# Reshaping a minibinder against an arrestin-like domain

A tryptophan on a beta strand is the landmark of this site on an arrestin-like N-terminal domain-containing protein from Sorangium cellulosum. Around it lie further strands and loops bearing both nonpolar and charged side chains. The binder was a 68-residue minibinder with two helices joined by a loop. All structures and binding outcomes described here were predicted by computer, and none was measured.

Target sequence: MAGRARRRGDRARRGRAVSARATIDLAGDRASYEAGEELAGVVRLTTLPGRPVPRVELAVLWLTEGRGSTDTGVVHAEVLTEGQQEAPAEGFSFRARLPLLPRSYRGDLIEIRWLVRVRCSAGLMKDDLIYDQPIIVR

Starting binder sequence: MENPEKVFEKLAVKEAKKRIQKEIERVRVRIESDEDESPEEKEELRKKLQEFAKEIDEAFAEYEKENQ

This is the structural model for those sequences.
């Protein structure tokens, strides 16, 4: 499955410079939430010296995974920056309210997984850089 | 007069139900079309899928009842 390809940091791709790296710091260092609760955090960016911050998007989403198929639902999306000269020292704060459904589910045939996803644009004709933070919604 | 935030939540939940039900159906079709599994293996998978589908239906029905 092509969608299960390794992250941009895969050893096979290390010969190319990565223009930005992101971390997702969830408030309270939490990994688990109740449905309906507010999720909050900070996205911190690191760029190569002299390189500007690219366009960066944040999403909170869930995925279904089953026997060879995947579907997604995005419950929150925002553009943290369209691009800028320098990353802010404090990072980009975000907040999102989690819906009451669906909840995380781990099953043999189908899983429902939740992620906070940061996507950094890599330029025309290049794959975007994806950084995922798993969470559990109960 | 519902506020806009509540309306968007209901739409998101409705969309989630539709997508999860679609995934269940995709899995059901793959179980029935798999030529490498025995009838007994298929029956076990059908039961597991039915249990998941039941849990999903119950969760969404409860939501719908409580969020008129």
């Amino acid at each position: 499955m092509a969608g299960r390809a390794r992250r941009r940091g895969d050893r096979a791709r290390r010969g190319r410079a990565v223009s930005a790296r992101a971390t997702i710091d969830l408030a309270g260092d939490r990994a688990s939430y109740e449905a309906g609760e507010e999720l909050a955090g900070v996205v911190r960016l690191t760029t190569l010296p002299g390189r500007p911050v690219p366009r960066v998007e944040l999403a909170v989403l869930w995925l279904t995974e089953g026997r060879g198929s995947t579907d997604t639902g995005v419950v929150h999306a925002e553009v943290l920056t369209e691009g800028q000269q320098e990353a802010p020292a404090e990072g980009f704060s975000f907040r999102a309210r989690l819906p009451l459904l669906p909840r995380s589910y781990r099953g043999d045939l189908i899983e429902i997984r939740w992620l906070v996803r940061v996507r950094c644009s890599a330029g025309l004709m290049k794959d975007d850089l994806i950084y995922d933070q798993p969470i559990i919604v109960r | 007069m519902e506020n806009p935030e509540k309306v968007f939540e209901k739409l998101a939940v409705k969309e989630a139900k539709k997508r999860i039900q679609k995934e269940i159906e995709r899995v059901r079709v793959r179980i029935e079309s798999d030529e490498d599994e025995s009838p007994e293996e298929k029956e076990e998978l059908r039961k597991k899928l039915q249990e998941f589908a039941k849990e999903i239906d119950e969760a969404f029905a409860e939501y719908e009842k409580e969020n008129q």

The binder's first helix ran across that tryptophan, the target's W62, while its second helix met the target loops carrying L100, L101, Y105, D108 and L109. Each trial mutated the binder and was compared with the baseline, meaning the best design up to that point.

## Trial 1: I31→A

I31, late in the first helix, had no consistent contact with the target. Replacing it with alanine sharply reduced predicted binding, and the variant could not be placed reliably on the site. Target contacts do not explain this, but the isoleucine may have supported the binder's own fold near the loop.

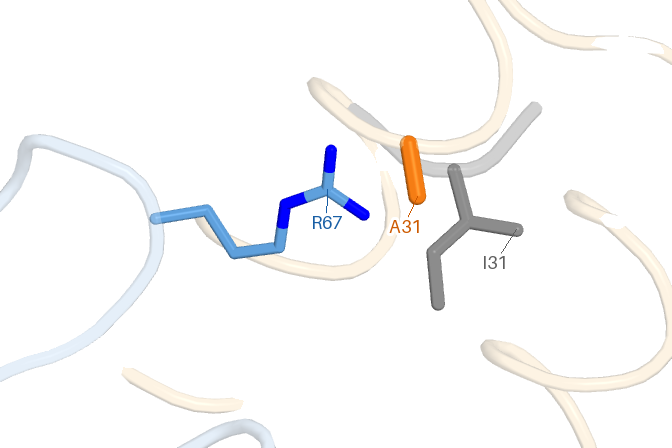
I31→A near the target's R67, with the old side chain in gray, the new one in orange and target residues in blue. These views use one predicted model apiece and draw its polar contacts as dashes; the text follows the consensus of the predictions, so the two can differ.

## Trial 2: Y63→F

Y63, near the end of the second helix, rested against the target's L100 and L101. Without its hydroxyl, predicted binding was reduced. Phenylalanine reached the same leucines, although the binder's A16 lost touch with the target's P102. The hydroxyl had no evident bonding partner on the target, so its value remained unclear.

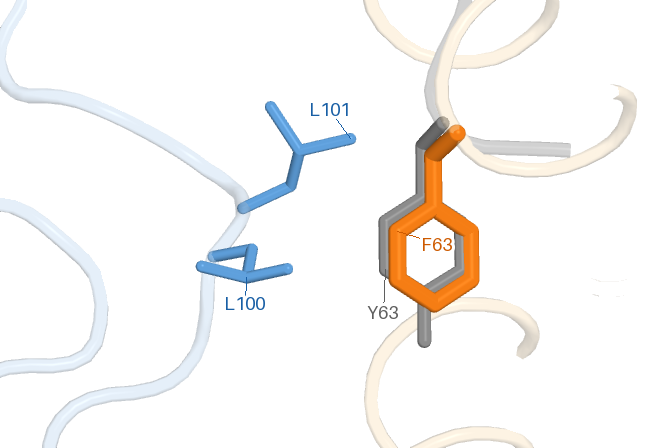
Y63→F beside the target's L100 and L101.

## Trial 3: K48→R + Y63→G

On the second helix, K48 formed a salt bridge with the target's D108 and leaned on its L109, while Y63 covered the target's L100 and L101. The pair of mutations greatly reduced predicted binding. Arginine kept the salt bridge, but glycine hardly reached the leucines. Losing the ring, and putting a flexible residue in a helix, was the likelier cause, though neither mutation was tested alone.

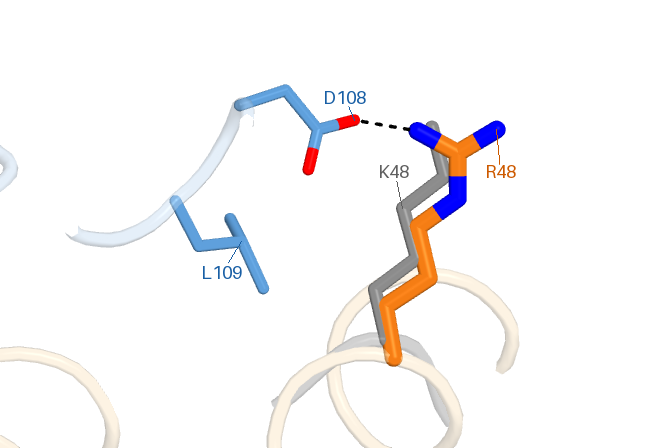
K48→R with the target's D108 and L109.

## Trial 4: I20→Q

I20 sat in the middle of the first helix, against the target's W62, P102 and I112. With glutamine there, predicted binding was reduced drastically. No dependable binding arrangement emerged. A polar amide needs hydrogen-bond partners when buried, and this nonpolar patch probably offered too few.

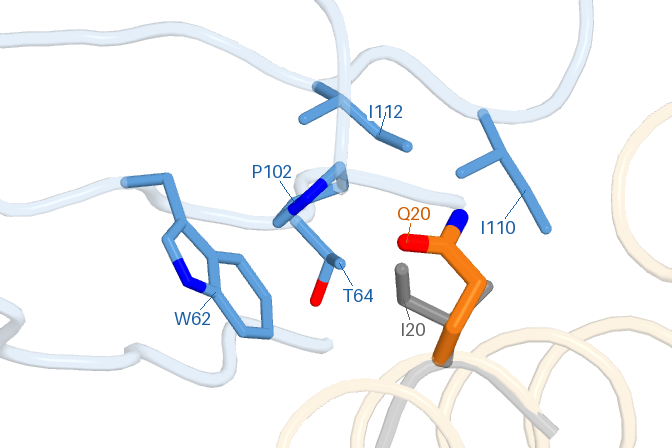
I20→Q, laid onto the earlier design's pose, with the target's W62, P102, I110 and I112.

## Trial 5: L49→G + F60→Y

Both positions lay on the second helix, where L49 touched the target's L109 and F60 its L101. Predicted binding was reduced. Tyrosine preserved the contact with L101, whereas glycine only grazed L109. The missing leucine side chain and a looser helix could account for the result, but the added hydroxyl could not be ruled out.

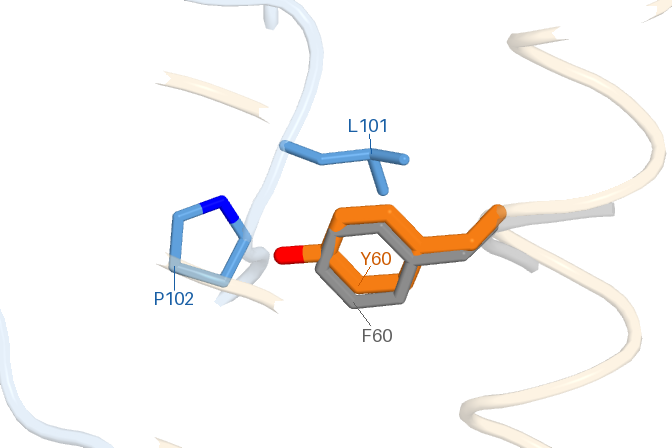
F60→Y next to the target's L101 and P102.

## Trial 6: E23→R + Y63→F

E23, on the first helix, lay against the target's T64, S69 and I110 and hydrogen-bonded to S69. Y63 met the target's L100 and L101. This combination reduced predicted binding, as Y63→F had by itself.

Arginine bonded to the target backbone at G66, R67 and S69 and formed a salt bridge with its D71. Meanwhile the binder's R19 lost its own bridge to D71, and its R30 lost a backbone bond to R67. The new arginine seemed to take partners from its neighbors, which may be why it did not make up for Y63→F.

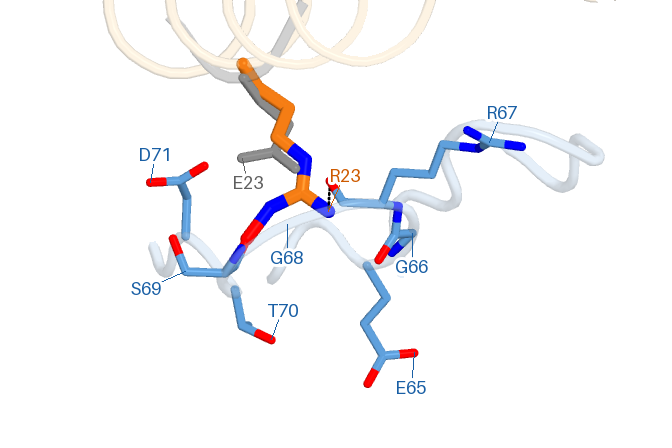
E23→R beside the target's G66, R67, S69 and D71.

## Trial 7: I31→Q + K48→W

I31 had no lasting target contact, and K48 engaged the target's D108 and L109. Changing both left predicted binding much reduced, with no trustworthy placement of the binder. Tryptophan cannot form a salt bridge, and position 31 had already proved sensitive, so either mutation could have been responsible.

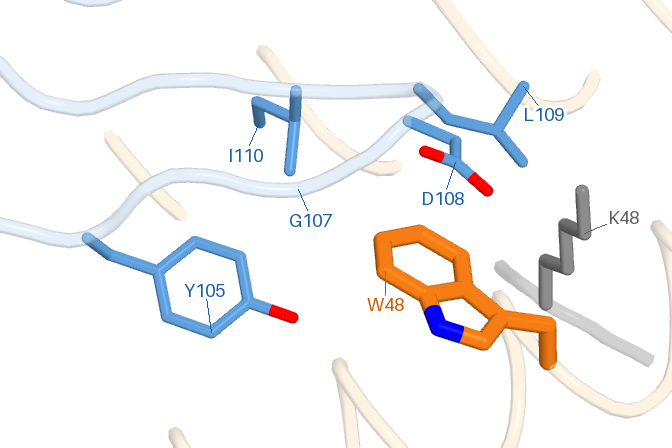
K48→W near the target's Y105, D108 and L109.

## Trial 8: E9→L + A16→L

Early in the first helix, E9 just brushed the target's P99 and L100. Two turns later, A16 fitted against its W62 and P102. A large reduction in predicted binding followed the double mutation, and the position of the binder became uncertain. An alanine that already touches the target often has little spare room, so crowding at position 16 was plausible, though the effect of E9→L could not be separated.

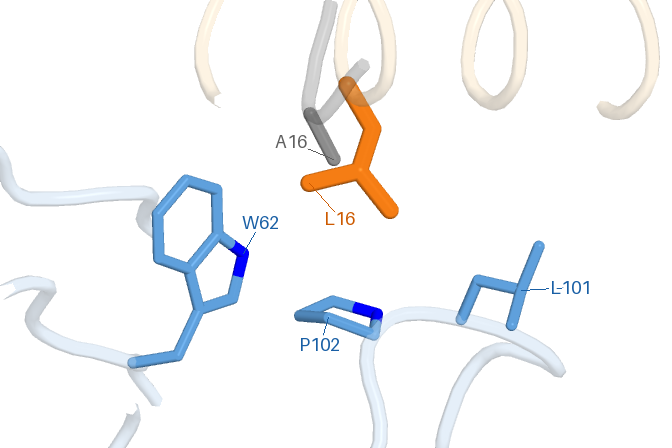
A16→L with the target's W62, L101 and P102.

## Trial 9: E23→M + R46→L

E23 touched the target's T64, S69 and I110, with a hydrogen bond to S69. R46, on the second helix, had no regular partner on the target. Predicted binding was improved, and both mutations entered the baseline.

Methionine lay against T64 and I110, and the binder's R26 took over the bond to S69. The binder's I20 and V27 slipped off the target's I112 and I110, respectively. An uncharged, flexible chain probably suited this partly nonpolar surface better than a carboxylate. L46 stayed clear of the target, but it may have helped the fold, so the credit belonged to the pair.

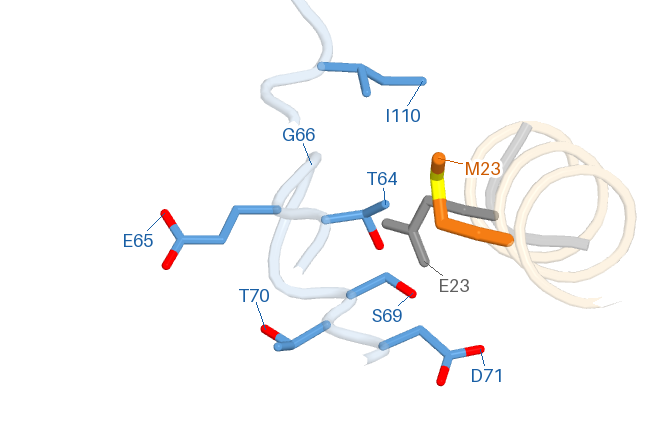
E23→M with the target's T64, S69 and I110.

## Trial 10: I24→V

I24, on the first helix, made no persistent target contact. Shortening it to valine left predicted binding essentially unchanged, and the baseline kept isoleucine. Valine also stayed off the target. Elsewhere the binder's F8 reached the target's V75, and its R19 lost a backbone bond to the target's T72. The position apparently tolerated a slightly smaller branched side chain.

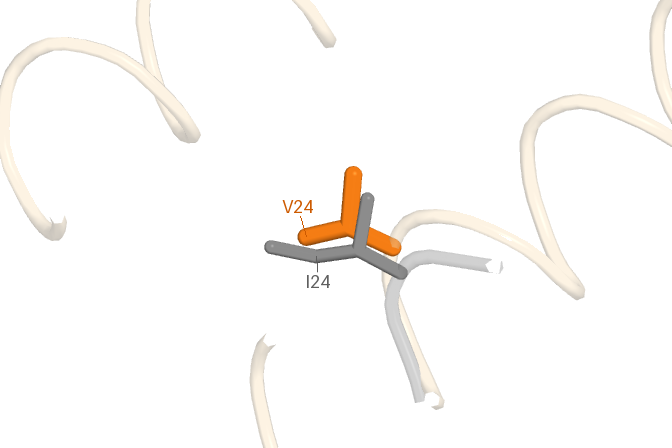
I24→V, with no target residue close enough to be drawn.

## Trial 11: E64→D

E64 lay near the end of the second helix, without a stable target contact. Predicted binding was about the same with aspartate, which was not adopted. It made no contact either, and keeping the same charge away from the interface presumably altered little.

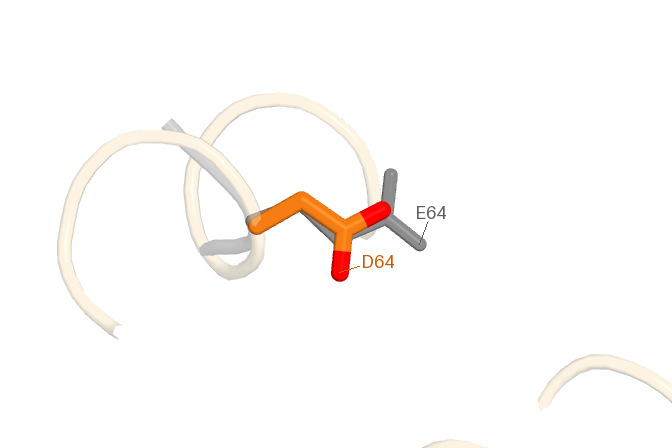
E64→D, with no target residue near enough to appear.

## Trial 12: F52→Y

F52, midway along the second helix, nestled against the target's Y105, I110 and I112. Adding a hydroxyl improved predicted binding, and this variant became the baseline.

Tyrosine kept Y105 and I110, while the binder's I20 regained I112. The binder's M23 spread onto the target's E65 and S69, although its R26 lost the bond to S69 and its V27 left the target's L109. No hydrogen bond from the new hydroxyl to the target was seen, so the gain may have come from a subtle resettling of the helices.

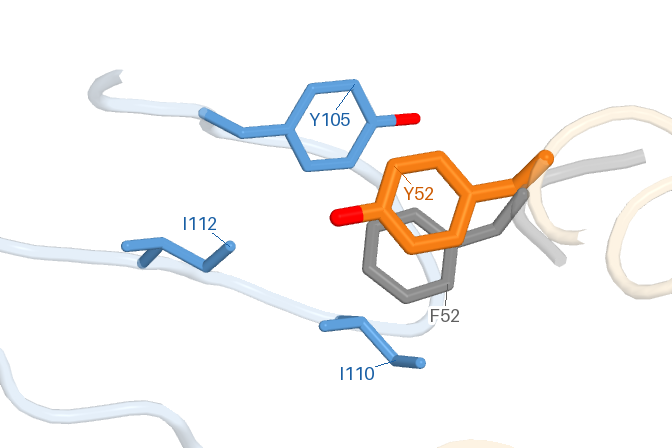
F52→Y among the target's Y105, I110 and I112.

## Trial 13: K48→E

K48 still formed its salt bridge with the target's D108. Reversing the charge severely reduced predicted binding. Glutamate only skimmed the target's L109, and the binder's M23 lost contact with the target's E65, S69 and T70. An attraction had probably become a repulsion, and this lone mutation gave the clearest evidence for a positive charge at position 48.

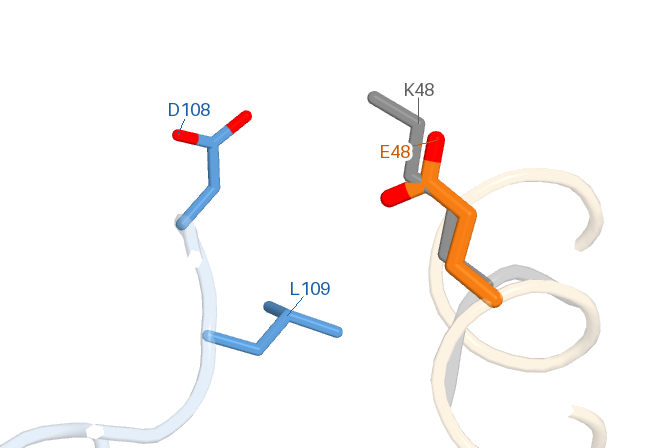
K48→E facing the target's D108 and L109.

## Trial 14: I24→M + I31→W

In the current baseline, I24 touched the target's I110, and I31 reached its R67 and L109. Predicted binding was strongly reduced by the two mutations together. Both new side chains kept those partners, but the binder's V27 and R30 stopped resting against R67, and its E9 lost a backbone bond to the target's L100. The bulky tryptophan may have shifted the first helix, although methionine could have contributed.

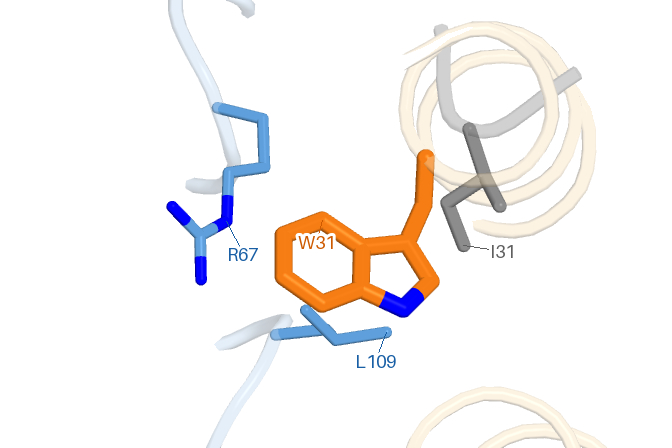
I31→W beside the target's R67 and L109.

## Trial 15: I24→V + A59→L

I24 lay against the target's I110, and A59, on the second helix, was at the fringe of its L101. The mutations made no appreciable difference to predicted binding, and neither was kept. Valine retained I110, and leucine made fuller contact with L101. The binder's V13, F60 and Y63 already surrounded that residue, so more coverage may have had little to add.

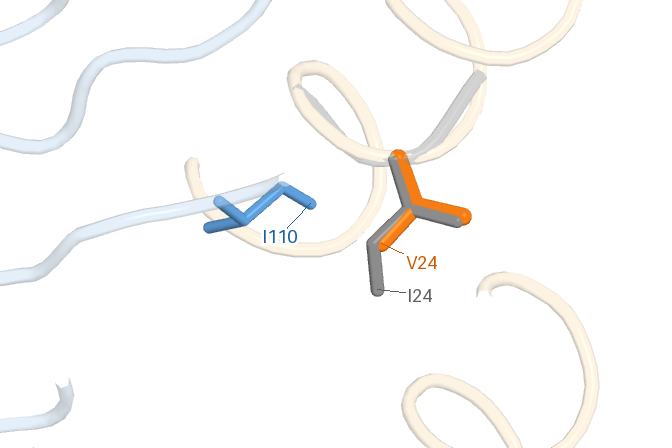
I24→V next to the target's I110.

## Trial 16: A12→L

A12, on the first helix, had no steady partner on the target. With leucine in its place, predicted binding was improved, and the mutation joined the baseline. The longer side chain reached the target's V75, on a strand at the edge of the site. It probably buried extra nonpolar surface, and it cost no existing contact.

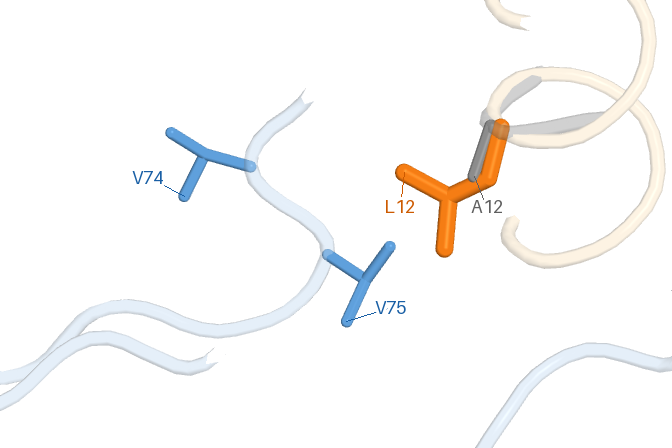
A12→L near the target's V74 and V75.

## Trial 17: V13→F

V13, the next residue along the first helix, sat against the target's L101. Phenylalanine reduced predicted binding by a wide margin. The ring still touched L101, but the binder's E9 lost its contacts with the target's P99 and L100, including the backbone hydrogen bond. Extra bulk in an occupied space likely pushed this end of the helix away.

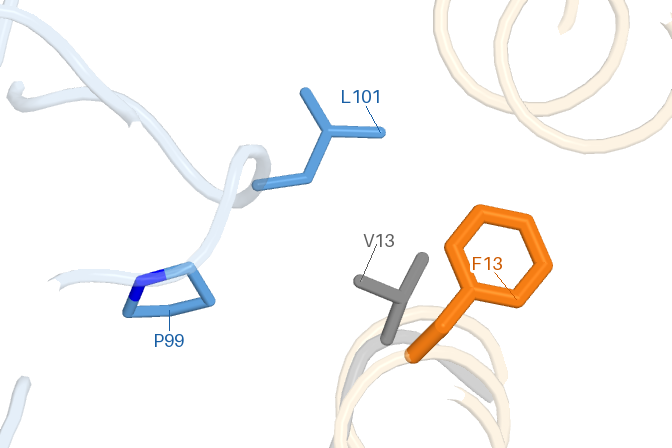
V13→F with the target's P99 and L101.

## Trial 18: E37→Y + L49→F

E37, in the binder's loop, formed a salt bridge with the target's R67, and L49 lay against its L109 and I110. Here predicted binding was heavily reduced. Tyrosine found no lasting partner, and phenylalanine, despite its size, scarcely met L109 and I110. The salt bridge to the target's D71 also passed from the binder's R19 to its R26. The lost charge pair at R67 and a poorly fitting ring were both plausible causes.

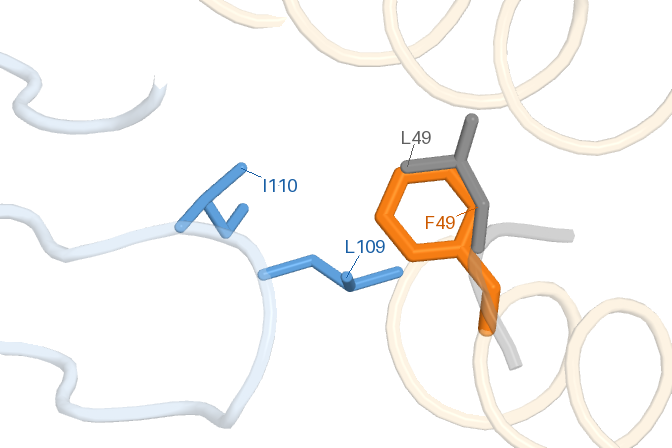
L49→F near the target's L109 and I110.

## The resulting design

The best design came from trial 16 and carried A12→L + E23→M + R46→L + F52→Y. Its predicted binding was greatly improved over the start, and its interface was modelled with confidence.

Final binder sequence: MENPEKVFEKLLVKEAKKRIQKMIERVRVRIESDEDESPEEKEELLKKLQEYAKEIDEAFAEYEKENQ

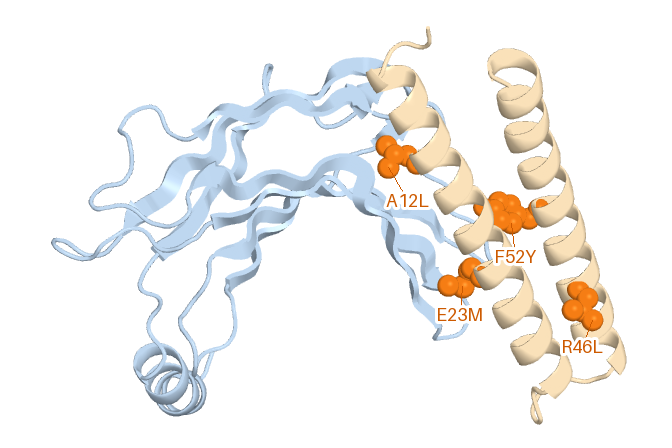
The final complex, with the target in pale blue, the binder in pale orange and the side chains that differ from the start as orange spheres.

## What this target wants from a binder

The predictions favored a close nonpolar fit along the first helix. Binder I20 covered the target's W62, P102 and I112, with small A16 beside it and compact V13 against the target's L101. Leucine at binder position 12 extended this surface to the target's V75. Methionine at 23, introduced together with L46, lay across the target's T64 and I110. Isoleucine remained the preferred residue at 31, where every variant fared much worse, while position 24 accepted valine too.

On the second helix, the predictions favored tyrosine over phenylalanine at both 52, against the target's Y105 and I110, and 63, against its L100 and L101. Binder F60 also covered L101, and L49 met the target's L109 and I110, although these two were only changed in pairs.

Complementary charges bordered this core. The best supported was binder K48 opposite the target's D108. The final model also paired binder R19 with the target's D71, and binder D34 and E37 with its R67.

The predictions argued against a polar residue at 20, a negative charge at 48 and a large ring at 13. Paired mutations also cast doubt on extra bulk at 16, 31 and 49, and on glycine at 49 and 63. A larger side chain was favored where it reached uncovered nonpolar surface, as at 12, and tended to be disfavored where the fit was already close.